# Side-chain changes in a nanobody designed against a HicB family protein

Target sequence (HicB family protein): MIEYKGYIGKIEYDPEAKILHGDVINTRDVITFQGTSVAEIEKAFIDSVDDYINWCREENIEPEKPYSGKFNIRISPELHKKIAINAKSLNLSLNTFVEKALQHELASTGI

Starting binder sequence (nanobody, VHH): EVQLVESGGGVVQPGGSLRLSCAASGFSLAFTPVYWYRQAAGIERELIASIHSPGRKHYVKSVKGRFTISRDNSENTMYLQMNSLRAEDTGLYYCATGPYMSGHEPRPKHWGQGTLVTVSS

The modelled site on the target spanned strands (Asp14, Ile19, His21, Asp23, Ile31, Thr32, Gln34), loops (Glu16, Ala17, Asp29, Val30) and a helical surface (Ser48, Asp51, Tyr52, Trp55, Glu58). Residues are numbered sequentially along each chain, not by an antibody scheme.

All structures and outcomes here were computed rather than measured, and real binding may differ. Each trial altered the best design so far, called the reference, and was compared with it. The first reference was the starting binder, which could not be placed reliably on the target.

## The CDR1 loop and accompanying CDR3 positions

In trial 1, changing binder Phe31 to Val and Thr32 to Asn was predicted to weaken binding. These changes put a small branched side chain in place of an aromatic ring, and an amide in place of its neighbour's hydroxyl and methyl groups. Neither design had a dependable pose, so contacts could not explain the decline, and the pair was dropped.

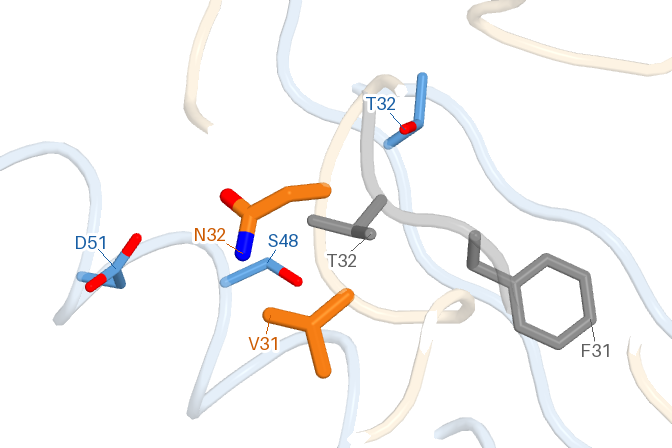
Phe31 to Val and Thr32 to Asn near target Thr32, Ser48 and Asp51, with the old binder laid onto the new pose, old side chains gray, new ones orange and target residues blue. Each close-up shows one of several predicted models, with close polar atoms joined by dashes; the description keeps to bonds found in a majority of the models.

In trial 2, binder Ser28 to Thr and Phe31 to Leu probably left the modelled binder holding the target less tightly. Both changes were conservative, adding a methyl group at position 28 and keeping position 31 hydrophobic. The pose remained uncertain, leaving no structural explanation, and the starting binder was retained.

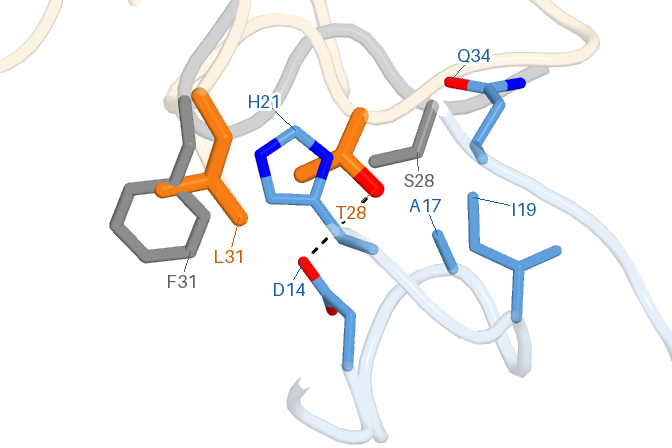
Phe31 to Leu and Ser28 to Thr, with target Asp14, Ala17, Ile19, His21 and Gln34.

With Phe27 to Trp in CDR1 and Pro106 to Leu in CDR3, the binder of trial 3 was predicted to match the reference. A larger aromatic ring in one loop and a less constrained backbone in the other still gave no reliable placement. Neither change was kept.

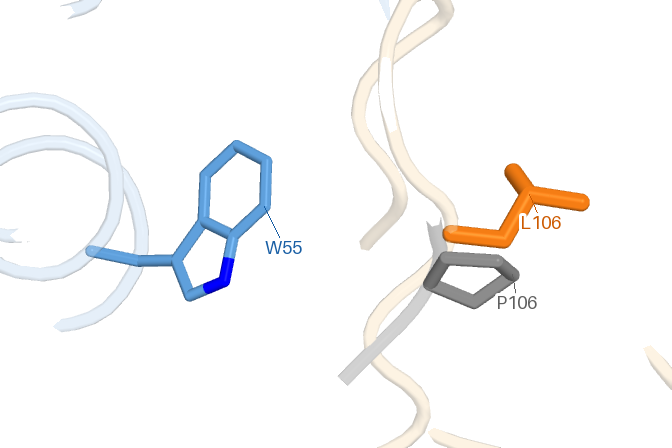
Pro106 to Leu, with target Trp55.

In trial 4, binder Ser28 to His in CDR1 and Lys109 to Asn in CDR3 appeared to have little effect on predicted binding. This variant could be placed on the target: His28 lay against target Ala17 and Ile19, and its backbone hydrogen-bonded to target Gln34. Asn109 found no consistent partner. These contacts brought no overall advantage, and the reference stood.

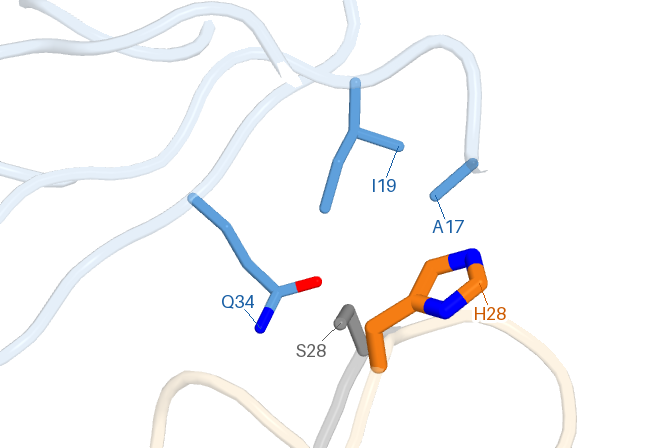
Ser28 to His, with target Ala17, Ile19 and Gln34.

## CDR3, CDR2 and the helical surface

In trial 5, introducing Met101 to Ser into the binder's CDR3 was expected to weaken binding. Serine is much shorter and more polar than methionine, so the loss of flexible nonpolar surface may have mattered. No trustworthy pose was available to support that inference. Met101 was retained.

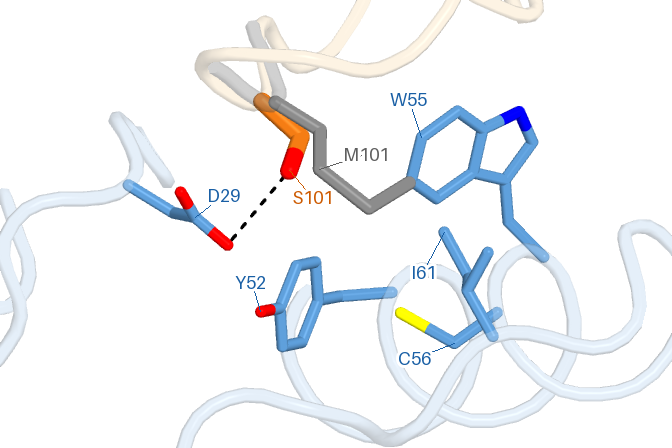
Met101 to Ser, with target Asp29, Tyr52, Trp55, Cys56 and Ile61.

In trial 6, binder His104 to Val probably left predicted binding about as tight as before. The new CDR3 valine rested against target Trp55 and Glu59. A nonpolar side chain is a reasonable partner for an indole ring, but this contact yielded no net gain, and the change was set aside.

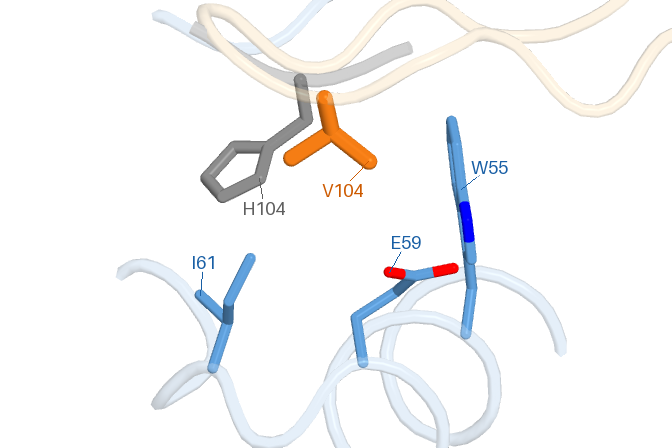
His104 to Val, with target Trp55, Glu59 and Ile61.

With His52 to Asn in CDR2 and Pro106 to Tyr in CDR3, the binder of trial 7 was computed to be level with the reference. Neither new side chain engaged the target consistently, which fitted the neutral result. The starting binder remained the reference.

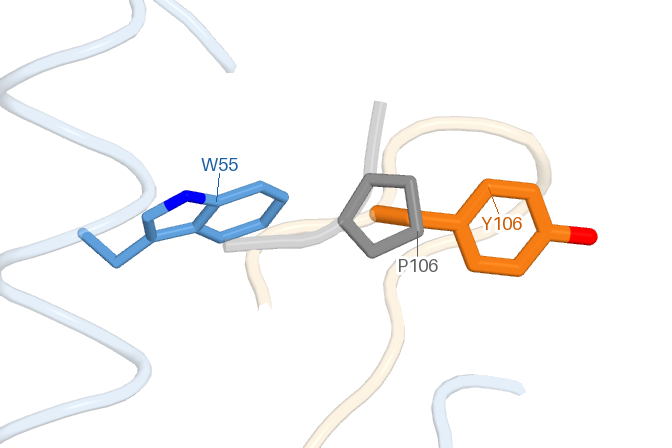
Pro106 to Tyr, with target Trp55.

## CDR1 and CDR3 across the strands and helix

In trial 8, binder Phe31 to His in CDR1 and Ser102 to Asn in CDR3 appeared to improve predicted binding. Unlike the reference, the variant adopted a defined pose. His31 hydrogen-bonded to target Asp14 and His21, packed against that histidine, and bonded through its backbone to target Thr32. Asn102 made a backbone hydrogen bond to target Asp29.

Histidine keeps a flat ring while adding nitrogens that can donate or accept hydrogen bonds, which plausibly suited this polar patch better than Phe, Val or Leu. The two changes were not separated, however, so neither could take sole credit. Both were carried into the new reference.

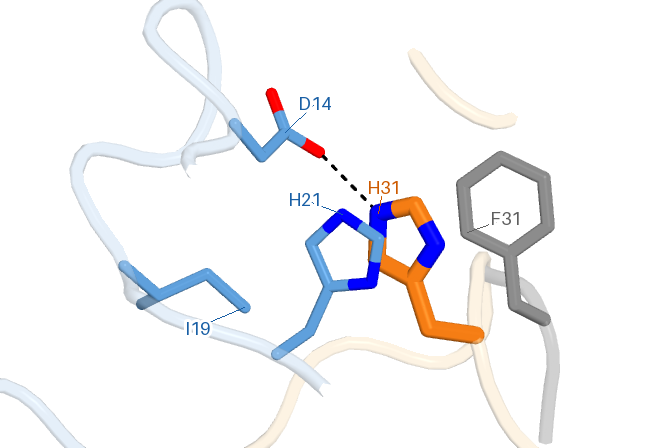
Phe31 to His, with target Asp14, Ile19 and His21.

In trial 9, introducing binder Thr32 to Asn alone was predicted to weaken binding. This CDR1 threonine had hydrogen-bonded to the target's own Thr32, and with asparagine the pose became uncertain. Asparagine can also form hydrogen bonds, so threonine's compact, branched shape may have mattered more than its polarity. The change was discarded.

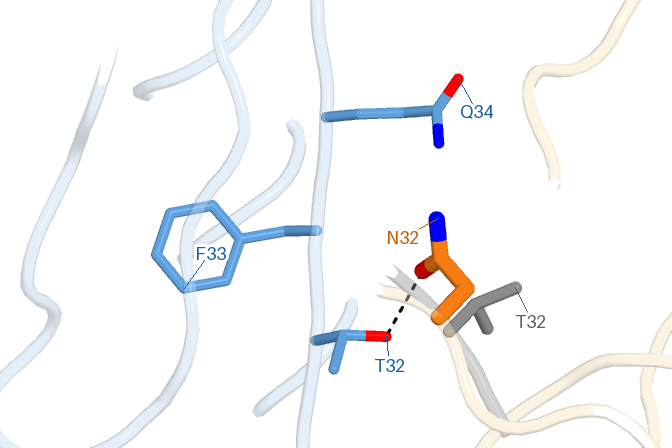
Binder Thr32 to Asn, with target Thr32, Phe33 and Gln34.

In trial 10, Asn102 to Asp and Arg107 to Gly, both in CDR3, probably left the modelled binder holding the target far less tightly. Arg107 had lain against target Trp55 and formed salt bridges with target Glu58 and Glu59, while the Asn102 backbone had bonded to target Asp29. The variant had no reliable pose. Removing a positive charge and adding a negative one would both be expected to suit this acidic surface poorly, though their shares were unresolved. The reference was kept.

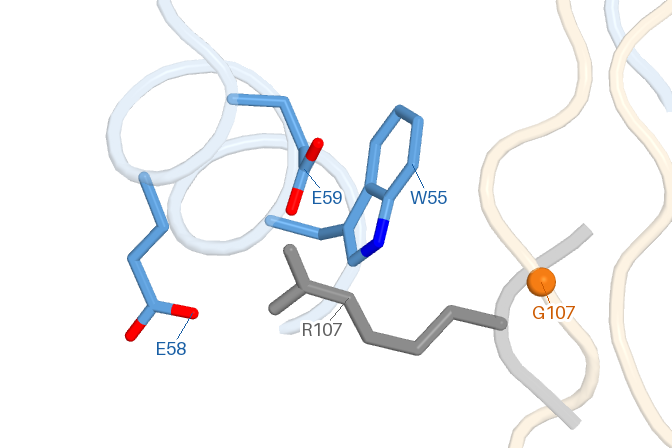
Arg107 to Gly, with target Trp55, Glu58 and Glu59.

With Pro33 to Ala in CDR1 and Tyr100 to His in CDR3, the binder of trial 11 was predicted to fall far short of the reference. Both original residues had packed against target Val30, and Tyr100 had also shared a main-chain hydrogen bond with it. The variant could no longer be placed with confidence, perhaps because the smaller replacements offered less nonpolar surface around that valine. Neither was adopted.

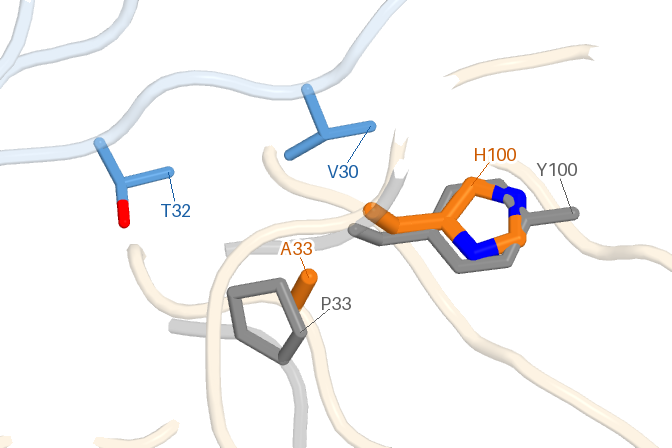
Tyr100 to His and Pro33 to Ala, with target Val30 and Thr32.

In trial 12, binder His31 to Gly and Asn102 to Pro appeared to impair predicted binding severely, and the defined pose was lost. Glycine removed the ring that had bonded to target Asp14 and His21. Proline restricted the backbone and removed its amide hydrogen at a position whose main chain had bonded to target Asp29. Either could have contributed, and the trial 8 design remained the reference.

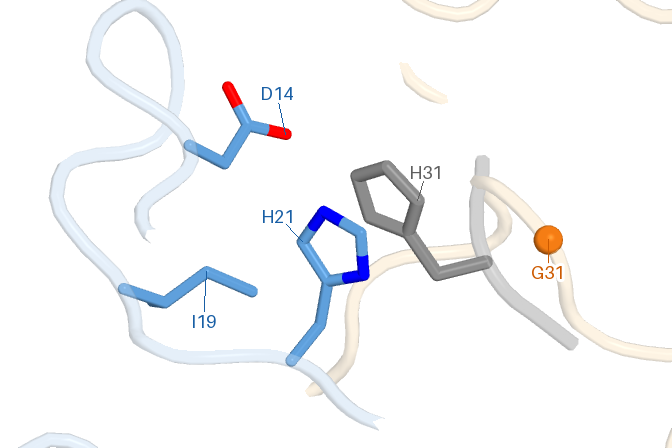
His31 to Gly, with target Asp14, Ile19 and His21.

## The binder loops around target Val30 and Trp55

In trial 13, introducing binder Thr32 to Asn together with His52 to Asn was expected to weaken binding. In the reference, the threonine had bonded to target Thr32, whereas His52 in CDR2 had only grazed target Val30. The variant's placement was unreliable. The outcome resembled that of Thr32 to Asn alone and so revealed little about position 52. The pair was dropped.

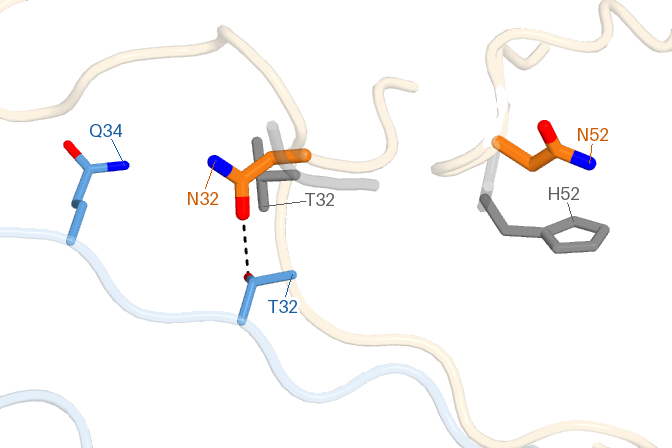
Binder Thr32 to Asn and His52 to Asn, with target Thr32 and Gln34.

In trial 14, His52 to Asn by itself probably left the modelled binder less tightly bound. The marginal contact with target Val30 disappeared, and the pose shifted. Binder Tyr100 lost its packing and main-chain bond with target Val30 and instead met target Ile31 and Asp51. Binder Pro99 left target Trp55 and gained a main-chain bond with target Thr32. A peripheral CDR2 residue thus seemed able to influence how CDR3 sat on the target. The reference was unchanged.

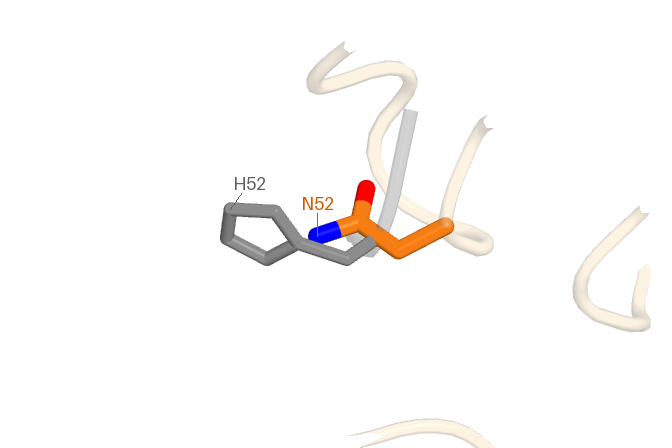
His52 to Asn, with no target residue close enough to be drawn.

With Pro106 to Gly in place in CDR3, the binder of trial 15 was predicted to outperform the reference. Position 106 only brushed target Trp55 before and after, and the differences lay elsewhere. Binder Pro99 gained backbone hydrogen bonding to target Thr32, including a bond between the main chains, and binder His52 settled against target Val30. In exchange, Pro99 left target Trp55, binder Tyr100 lost its main-chain bond to target Val30, and binder Thr32 lost its bond to target Thr32.

Glycine's backbone freedom may have let the loop seat itself more favorably. Leu and Tyr had brought no gain here, although each had been tried in the starting binder alongside another change. Gly106 was carried forward.

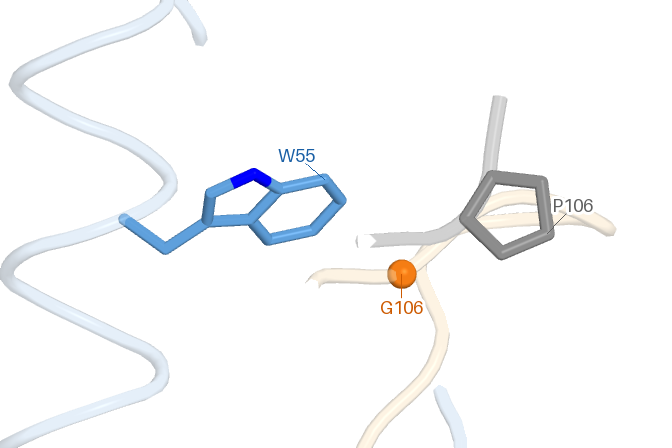
Pro106 to Gly, with target Trp55.

In trial 16, binder His52 to Asn and Asn102 to Ser appeared to improve predicted binding. Ser102, a return to the starting residue, kept the hydrogen bond to target Asp29 and the packing against target Trp55 that Asn102 had made, but no longer packed against Asp29. Asn52 only skimmed target Val30, and binder Lys109 lost a salt bridge with target Asp51.

These reduced contacts did not explain the gain. Because His52 to Asn alone had been unfavorable in trial 14, either the serine outweighed it or its effect depended on the altered CDR3. Both changes entered the new reference.

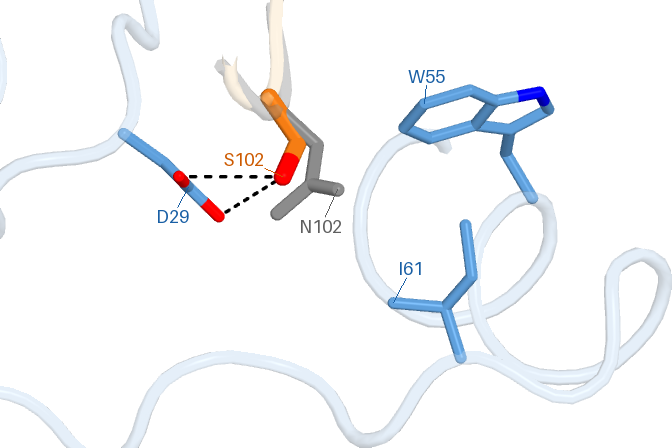
Asn102 to Ser, with target Asp29, Trp55 and Ile61.

In trial 17, introducing binder Tyr100 to Leu and Ser102 to His was predicted to leave binding about the same. Leu100 preserved tyrosine's packing against target Ile31, Asp51, Tyr52 and Trp55 but lacked its hydrogen bond to the Asp51 backbone. His102 still bonded to target Asp29 and packed more broadly, against Asp29, Trp55 and Ile61. Elsewhere, binder Met101 gained packing against target Val30, and binder His31 lost its hydrogen bond to target His21. Added packing may have offset the lost bonds, and the reference was retained.

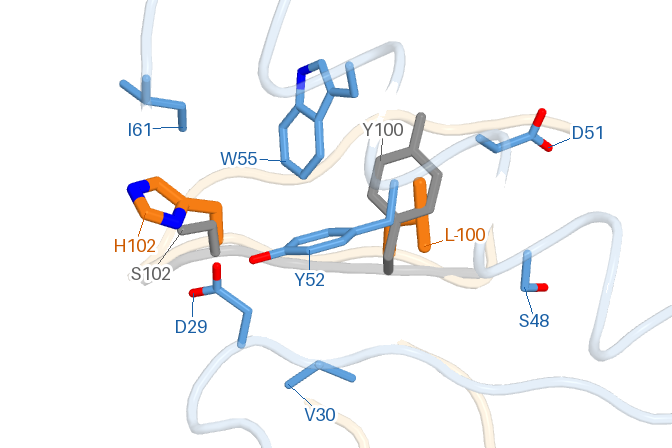
Tyr100 to Leu and Ser102 to His, with target Asp29, Val30, Ser48, Asp51, Tyr52, Trp55 and Ile61.

## The interface as a whole

The best design overall came from trial 16: EVQLVESGGGVVQPGGSLRLSCAASGFSLAHTPVYWYRQAAGIERELIASINSPGRKHYVKSVKGRFTISRDNSENTMYLQMNSLRAEDTGLYYCATGPYMSGHEGRPKHWGQGTLVTVSS

It differed from the start by Phe31 to His, His52 to Asn and Pro106 to Gly. Its predicted binding was far better than that of the starting binder, although the modelled interface was only moderately confident.

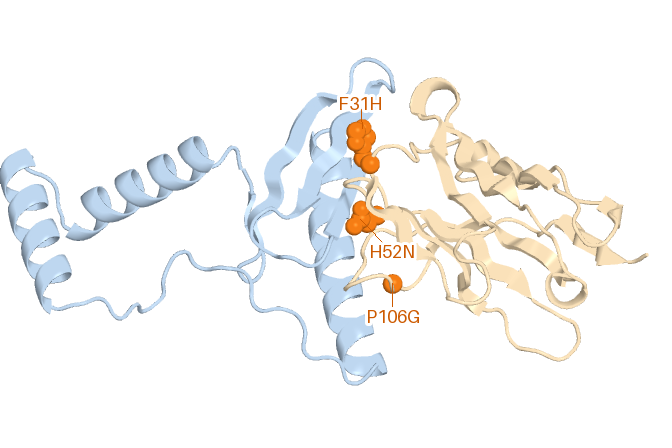
The whole final complex, with the target pale blue, the binder pale orange and side chains that differ from the start as orange spheres.

On the target's strands, the predictions favored a hydrogen-bonding ring at binder position 31, where histidine engaged target Asp14 and His21. Binder Phe27 and the Ser28 backbone met target Gln34, and binder Pro33 covered target Val30. CDR3 added main-chain pairing, from Pro99 to target Thr32 and from Met101 to target Val30.

Toward the helix, they favored a large hydrophobic side chain at binder position 100, Tyr or possibly Leu, against target Ile31, Tyr52 and Trp55. Position 102 suited a neutral hydrogen-bonding partner for target Asp29, and position 106 a flexible glycine. Binder Arg107 supplied a long, positive side chain that paired with target Glu58 and, along with binder Glu105, lay against target Trp55. The preference at binder position 52 remained unsettled and may have depended on context.

The clearest binder changes to avoid were Thr32 to Asn and Met101 to Ser, each unfavorable alone. The largest predicted losses came from paired changes: Asp102 with Gly107, Ala33 with His100, and Gly31 with Pro102. Together, the predictions favored keeping nonpolar cover over target Val30 and Trp55 while meeting the surrounding acidic residues with hydrogen-bond donors and positive charge.